# Designing a minibinder for a DUF6504 protein

The target is a DUF6504 domain-containing protein from the Terrabacteria group.

Target sequence: MAIMTKSIGEPIEILRMGADRCPDMFIWRGRRYSVVETGGTWRLLGRWWEGDGEHRFVRVATSTGKTFDLCRYDATDDWHVYRVWD

Starting minibinder: QNAPPKYTKAEVEAMSSEEVLRAMKENAREQERRAIRRGDEEGLAAARRFLAMTPDEVRDMVARDIEKHRRYGGTDDLQNRALDRLVAEKEAQQ

The two are predicted to dock like this:
Amino acid sequence: MAIMTKSIGEPIEILRMGADRCPDMFIWRGRRYSVVETGGTWRLLGRWWEGDGEHRFVRVATSTGKTFDLCRYDATDDWHVYRVWD
Amino acid sequence: QNAPPKYTKAEVEAMSSEEVLRAMKENAREQERRAIRRGDEEGLAAARRFLAMTPDEVRDMVARDIEKHRRYGGTDDLQNRALDRLVAEKEAQQ
């Protein structure tokens, strides 16, 4: 069976990477977001049954006022939105 | 990645706590090999740190992070259910 999803878990398109391997600008649901501040980072276990490495999370504040928890899958280098804060 | 997943979702659901731990270690050894091939120092250190953990240390790490896993994995997430089995059976592994 396919892997189960998280809160949001939607992929994003990275337009620019910033310092410390953190996104600086990305597109989510057709809207562009510019990162104005990078918050905390943390790691959680990846999908070990699929050969995935650790998932790395980054909290980013954006110019729109929205804050996101973004996640990078180490094995694929793909980024996803996991949580949005108003 | 050319190979299919090592385990189907049904197989993961059927794993005991010990089988989950074994599969996680198996994966960490693969991540170590991948990191060596790629010259990925961060990935190598992470894999080796995990491989050096005893079963009890892995369960303690999972228990500390279980709330974050549930928050980002959801209640029906295959991983969260497997991790719950690990935490619930930690005393049986001592």

All structures here are computer models, and every effect on binding is predicted from them, not measured.

## N27R

Does N27R improve binding over the starting design? No, predicted binding falls sharply. Binder Asn27, in helix 2, lies against the target's Trp48 and Gly51 and hydrogen-bonds to the Asp52 backbone. With arginine, no reliable bound arrangement emerges, perhaps because it is too long to fit beside this loop. The starting design remains the current lead.

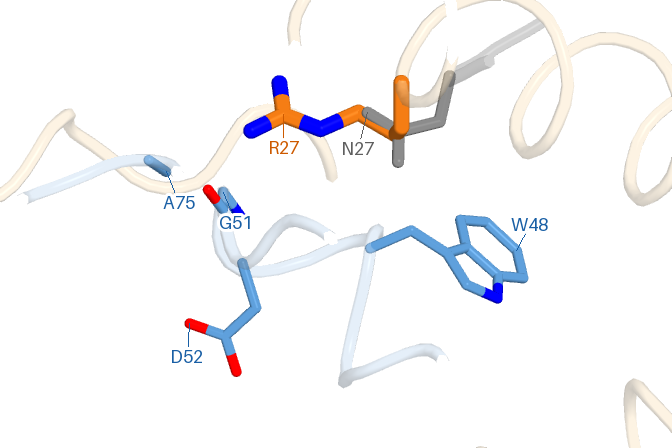
N27R near target Trp48, Gly51 and Asp52, with the old side chain gray, the new one orange and target residues blue. In every panel, a dashed line is a polar contact in that particular model; a bond that most other predictions lack is treated as absent in the text.

## N27D

Is N27D harmful or helpful? Helpful, the prediction says. Aspartate keeps asparagine's size and its contacts with target Trp48 and Gly51, but hydrogen-bonds to the Gly53 backbone instead. Binder Gln31 also shifts, reaching the target's Glu54 backbone and Asp74, which may contribute. This design becomes the current lead.

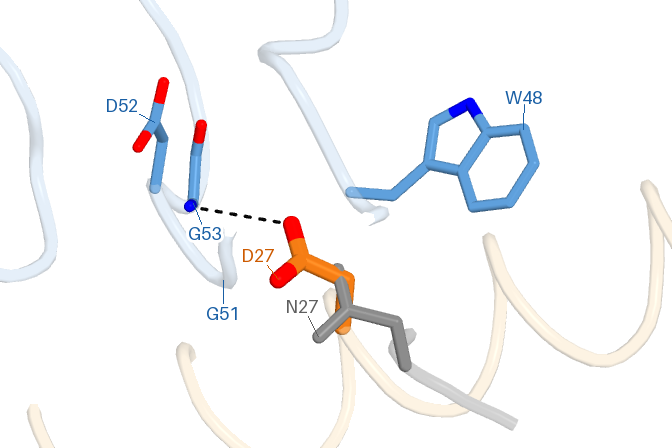
N27D beside target Trp48, Gly51, Asp52 and Gly53.

## M24R

Should M24R be carried forward? No, it is expected to undermine binding. Methionine in helix 2 rests on target Leu45 and Trp48. Arginine touches both too, but probably pays for putting a charge on this hydrophobic patch, and binder Asp27 loses hold of target Gly51 and Gly53.

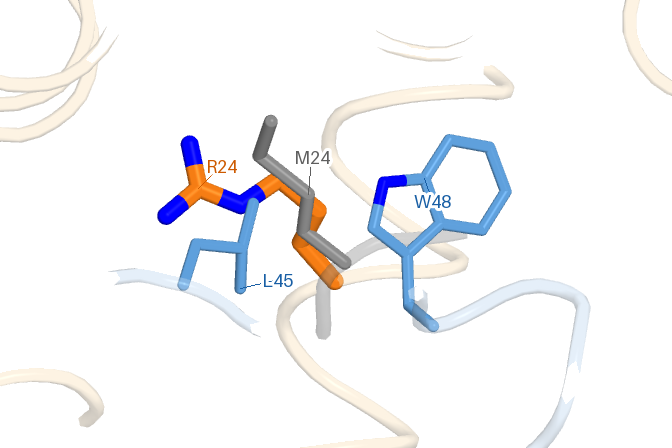
M24R against target Leu45 and Trp48.

## G43D

Does G43D lose or gain affinity? It gains, in the model. Binder Gly43, in helix 3, makes no lasting contact, whereas aspartate forms salt bridges with target Arg21, Arg43 and Arg72. That positive cluster apparently outweighs repulsion from the target's nearby Asp74. The mutation joins N27D in the current lead.

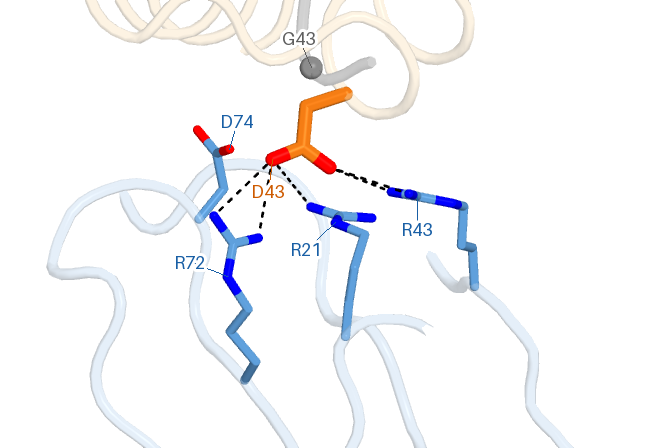
G43D among target Arg21, Arg43, Arg72 and Asp74.

## D27S

Is D27S worth making? Probably, as a gain in binding is predicted. Serine gives up the hydrogen bond to target Gly53 but still touches Trp48 and Gly51. A smaller side chain may let helix 2 settle against the loop: binder Arg34 regains a hydrogen bond to the Gly51 backbone. The current lead now carries Ser27 and Asp43.

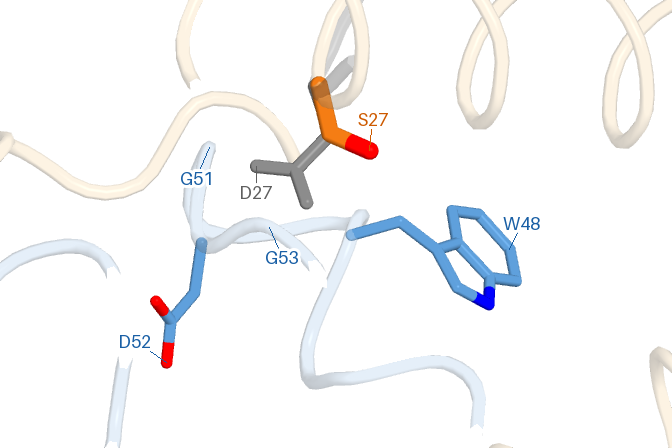
D27S beside target Trp48, Gly51, Asp52 and Gly53.

## Q31L

Does Q31L bind better than the current lead? No, computed binding declines steeply. From helix 2, glutamine contacts target Gly53, Glu54 and Asp74 and hydrogen-bonds to the Glu54 backbone. Leucine has no polar tip and keeps only the Asp74 contact, while binder Arg38 loses its salt bridge to that residue. Glutamine stays.

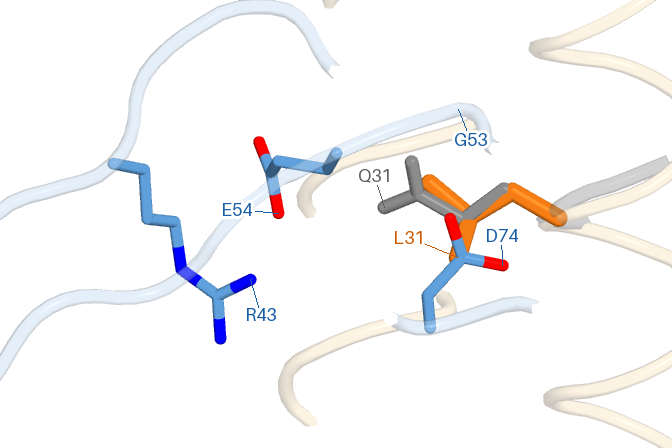
Q31L near target Arg43, Gly53, Glu54 and Asp74.

## K68E

Does K68E hurt or help? Neither, by prediction. Lysine and glutamate both lean on target Leu44 from helix 4, so the contact probably depends on the side chain's carbon stem more than its charge. The current lead keeps lysine.

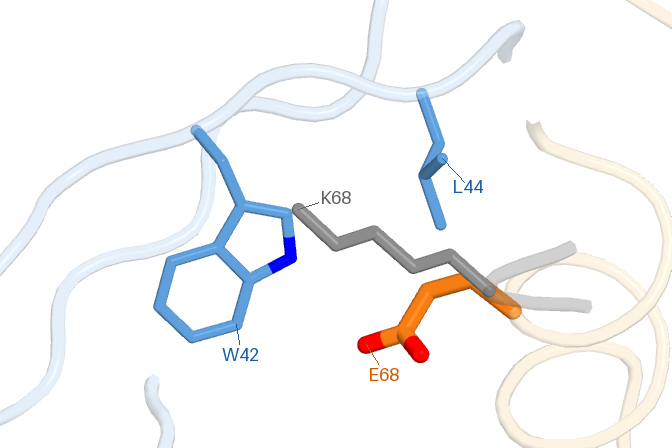
K68E near target Trp42 and Leu44.

## D43E

Does D43E belong in the next design? It is optional, since predicted binding is unaffected. The longer acid in helix 3 retains the salt bridges to target Arg21, Arg43 and Arg72, suggesting that charge matters more here than exact reach. Aspartate is retained.

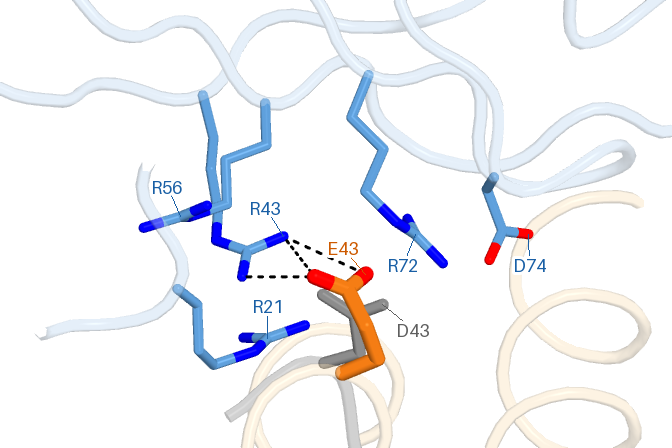
D43E among target Arg21, Arg43, Arg56, Arg72 and Asp74.

## R71G

Which way does R71G move affinity? Neither gain nor loss is predicted. Binder Arg71, in helix 4, lies against target Arg83, positive beside positive, while glycine only grazes target Ser7. Lost packing and relieved repulsion may cancel. The current lead is unchanged.

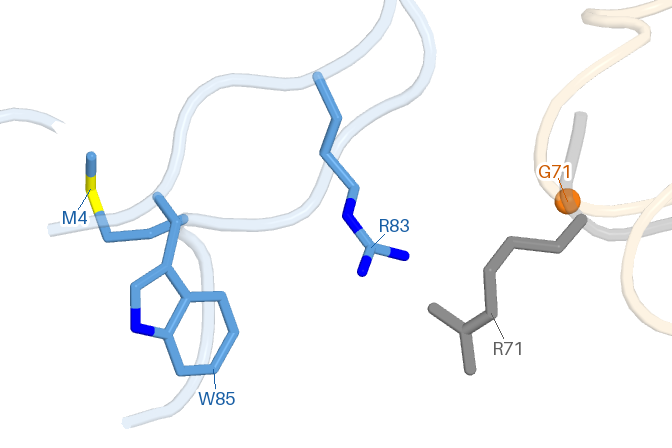
R71G near target Met4, Arg83 and Trp85.

## H69R

Is H69R worthwhile? Probably not, as binding is predicted to fall. Histidine in helix 4 nestles against target Leu44 and Leu45 and hydrogen-bonds to the Leu45 backbone. Arginine keeps that bond but loses the packing on Leu45, as does binder Phe50. A compact ring seems to suit these leucines better, and histidine stays.

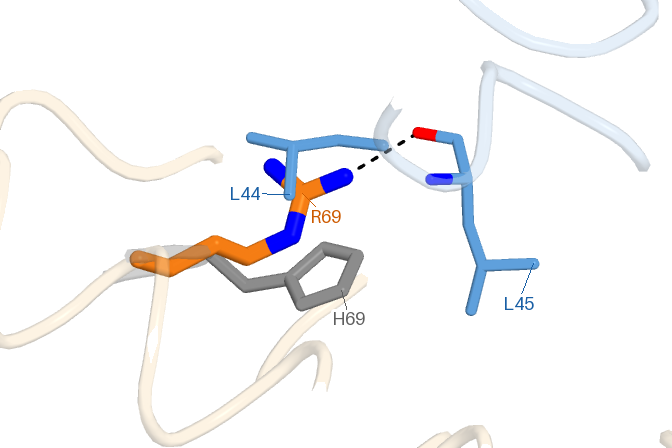
H69R against target Leu44 and Leu45.

## S27R

Does S27R improve on the current lead? No, modelled binding declines. Arginine retains serine's contact with target Trp48 but loses Gly51, and salt bridges from binder Glu42 and Asp43 to target Arg21 disappear. As with N27R, bulk may be displacing the binder, so serine remains.

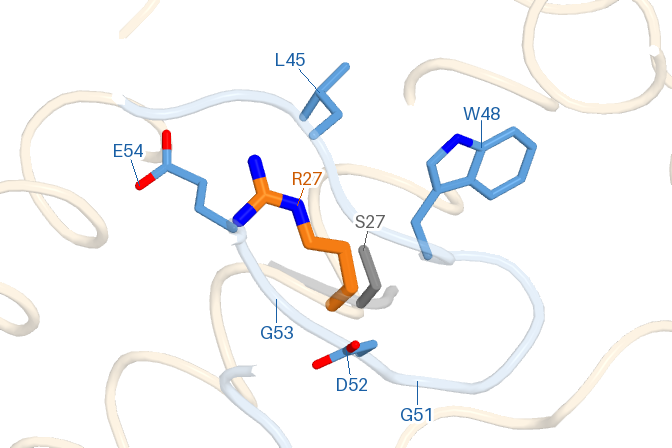
S27R near target Leu45, Trp48 and the Gly51 to Glu54 stretch.

## D40E

Is D40E harmful or helpful? Neither, as far as the model can tell. From the loop before helix 3, either acid forms a salt bridge with target Arg21, whose flexible side chain can presumably accommodate both lengths. The current lead keeps aspartate.

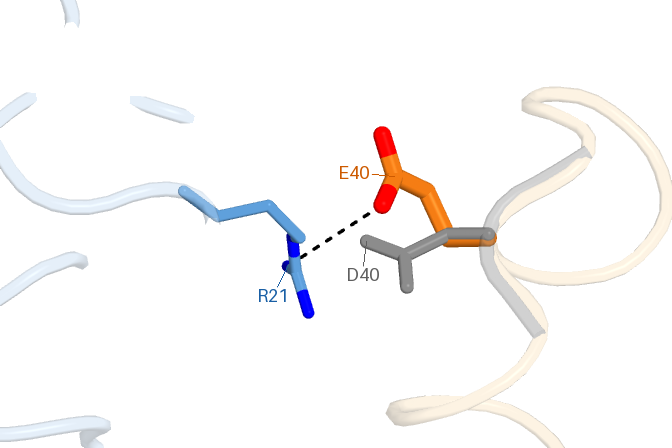
D40E beside target Arg21.

## S27G

Should S27G go forward? It is optional, with no change in binding expected. Glycine gives up serine's packing on target Trp48 and merely brushes Gly51, Asp52 and Gly53. Leaving room for the loop may therefore matter more than any contact made from this position. Serine is kept.

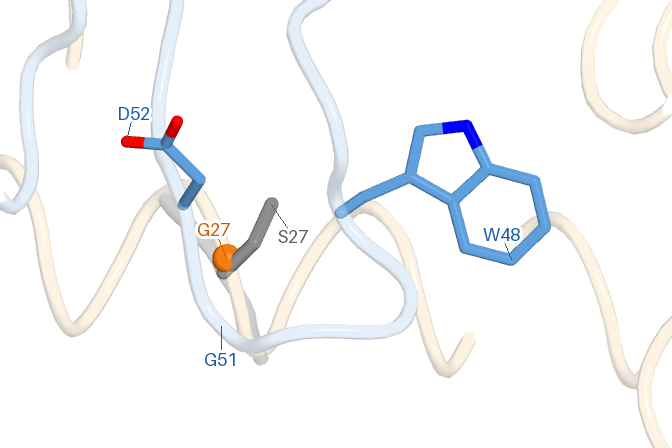
S27G near target Trp48, Gly51 and Asp52.

## R38F

Does R38F lose or gain affinity? It is predicted to lose. From helix 2, arginine forms a salt bridge with target Asp74 and hydrogen-bonds to the backbone of Asp74 and Ala75, despite sitting near the target's positive Arg72. Phenylalanine can do neither and finds no stable contact, which likely explains the loss. Arginine stays.

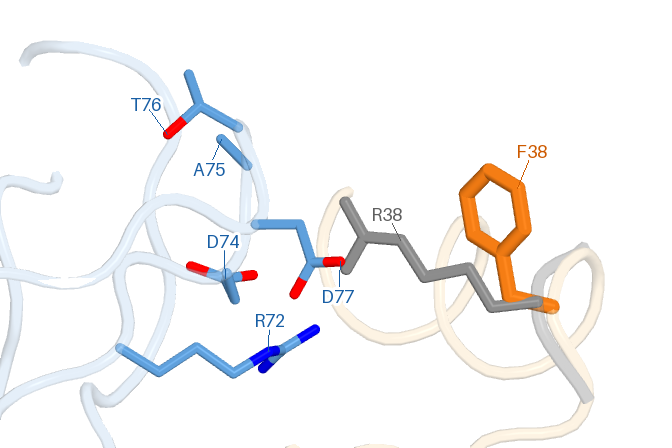
R38F near target Arg72 and the Asp74 to Asp77 stretch.

## Q31K

Is Q31K worth a place? Probably not, because weaker binding is predicted. Lysine gains a salt bridge with target Glu54 but drops glutamine's hydrogen bond to that residue's backbone and its contact with Gly53. As with leucine, binder Arg38 also loses its salt bridge to target Asp74. The new charge pair apparently cannot make up for this, and glutamine remains.

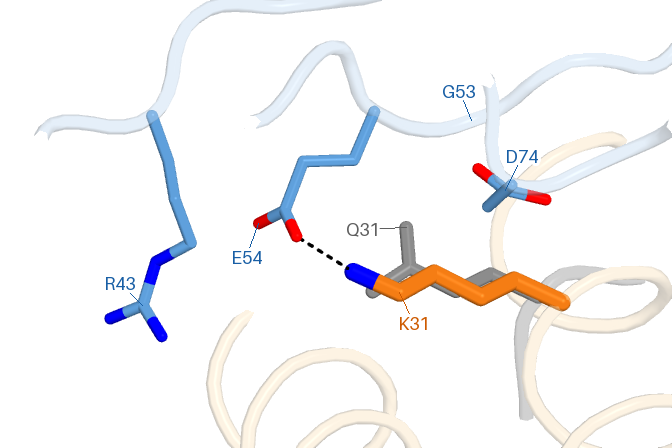
Q31K near target Arg43, Gly53, Glu54 and Asp74.

## A46L

Does A46L bind better than the current lead? No, predicted binding declines. Alanine and leucine both touch target Arg43 from helix 3, but with leucine, binder Phe50 and Met61 come away from target Leu45. The larger side chain may act as a wedge, so alanine stays.

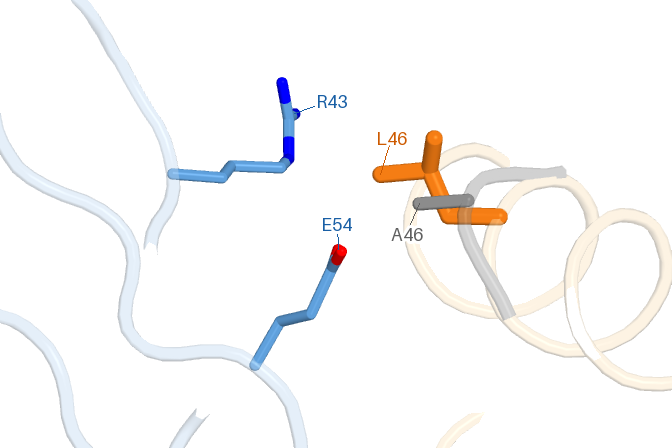
A46L near target Arg43 and Glu54.

## What the predictions favor

The best design overall is N27S/G43D, with predicted binding far better than the starting design's and a confidently modelled interface.

Final sequence: QNAPPKYTKAEVEAMSSEEVLRAMKESAREQERRAIRRGDEEDLAAARRFLAMTPDEVRDMVARDIEKHRRYGGTDDLQNRALDRLVAEKEAQQ

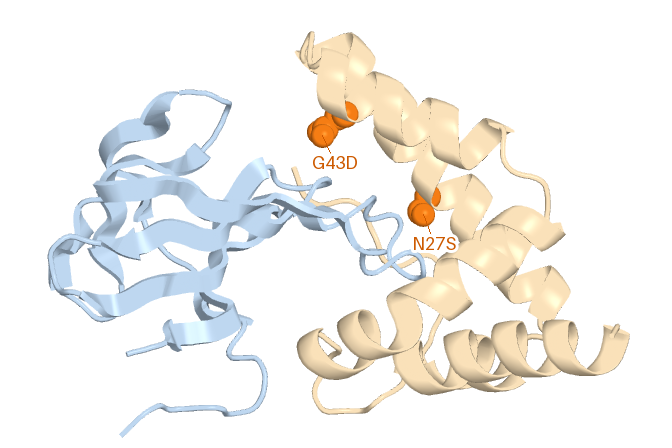
The final complex, with the target pale blue, the binder pale orange and the side chains that differ from the start as orange spheres.

The predictions favor hydrophobic cover for the target's Leu44, Leu45, Trp48 and Trp49. Binder Met24 and His69 each fare better than arginine on this surface. Binder Tyr7, Met15, Val20, Phe50, Met61, Tyr72 and Leu78 also contribute contacts, though their importance is untested.

Against the target's loop from Trp48 to Gly53, binder position 27 does best when small, as serine or glycine. Further along helix 2, the models prefer Gln31 and Arg38, which hydrogen-bond to the target's backbone at Glu54 and at Asp74 and Ala75, respectively.

The target's Arg21, Arg43 and Arg72 call for acids. Aspartate or glutamate serves at binder position 43, and likewise at 40, with Glu42 alongside. Positions 68 and 71 tolerate the changes tried.

The predictions argue against arginine at binder positions 24, 27 and 69, leucine or lysine at 31, phenylalanine at 38, and leucine in place of the small Ala46.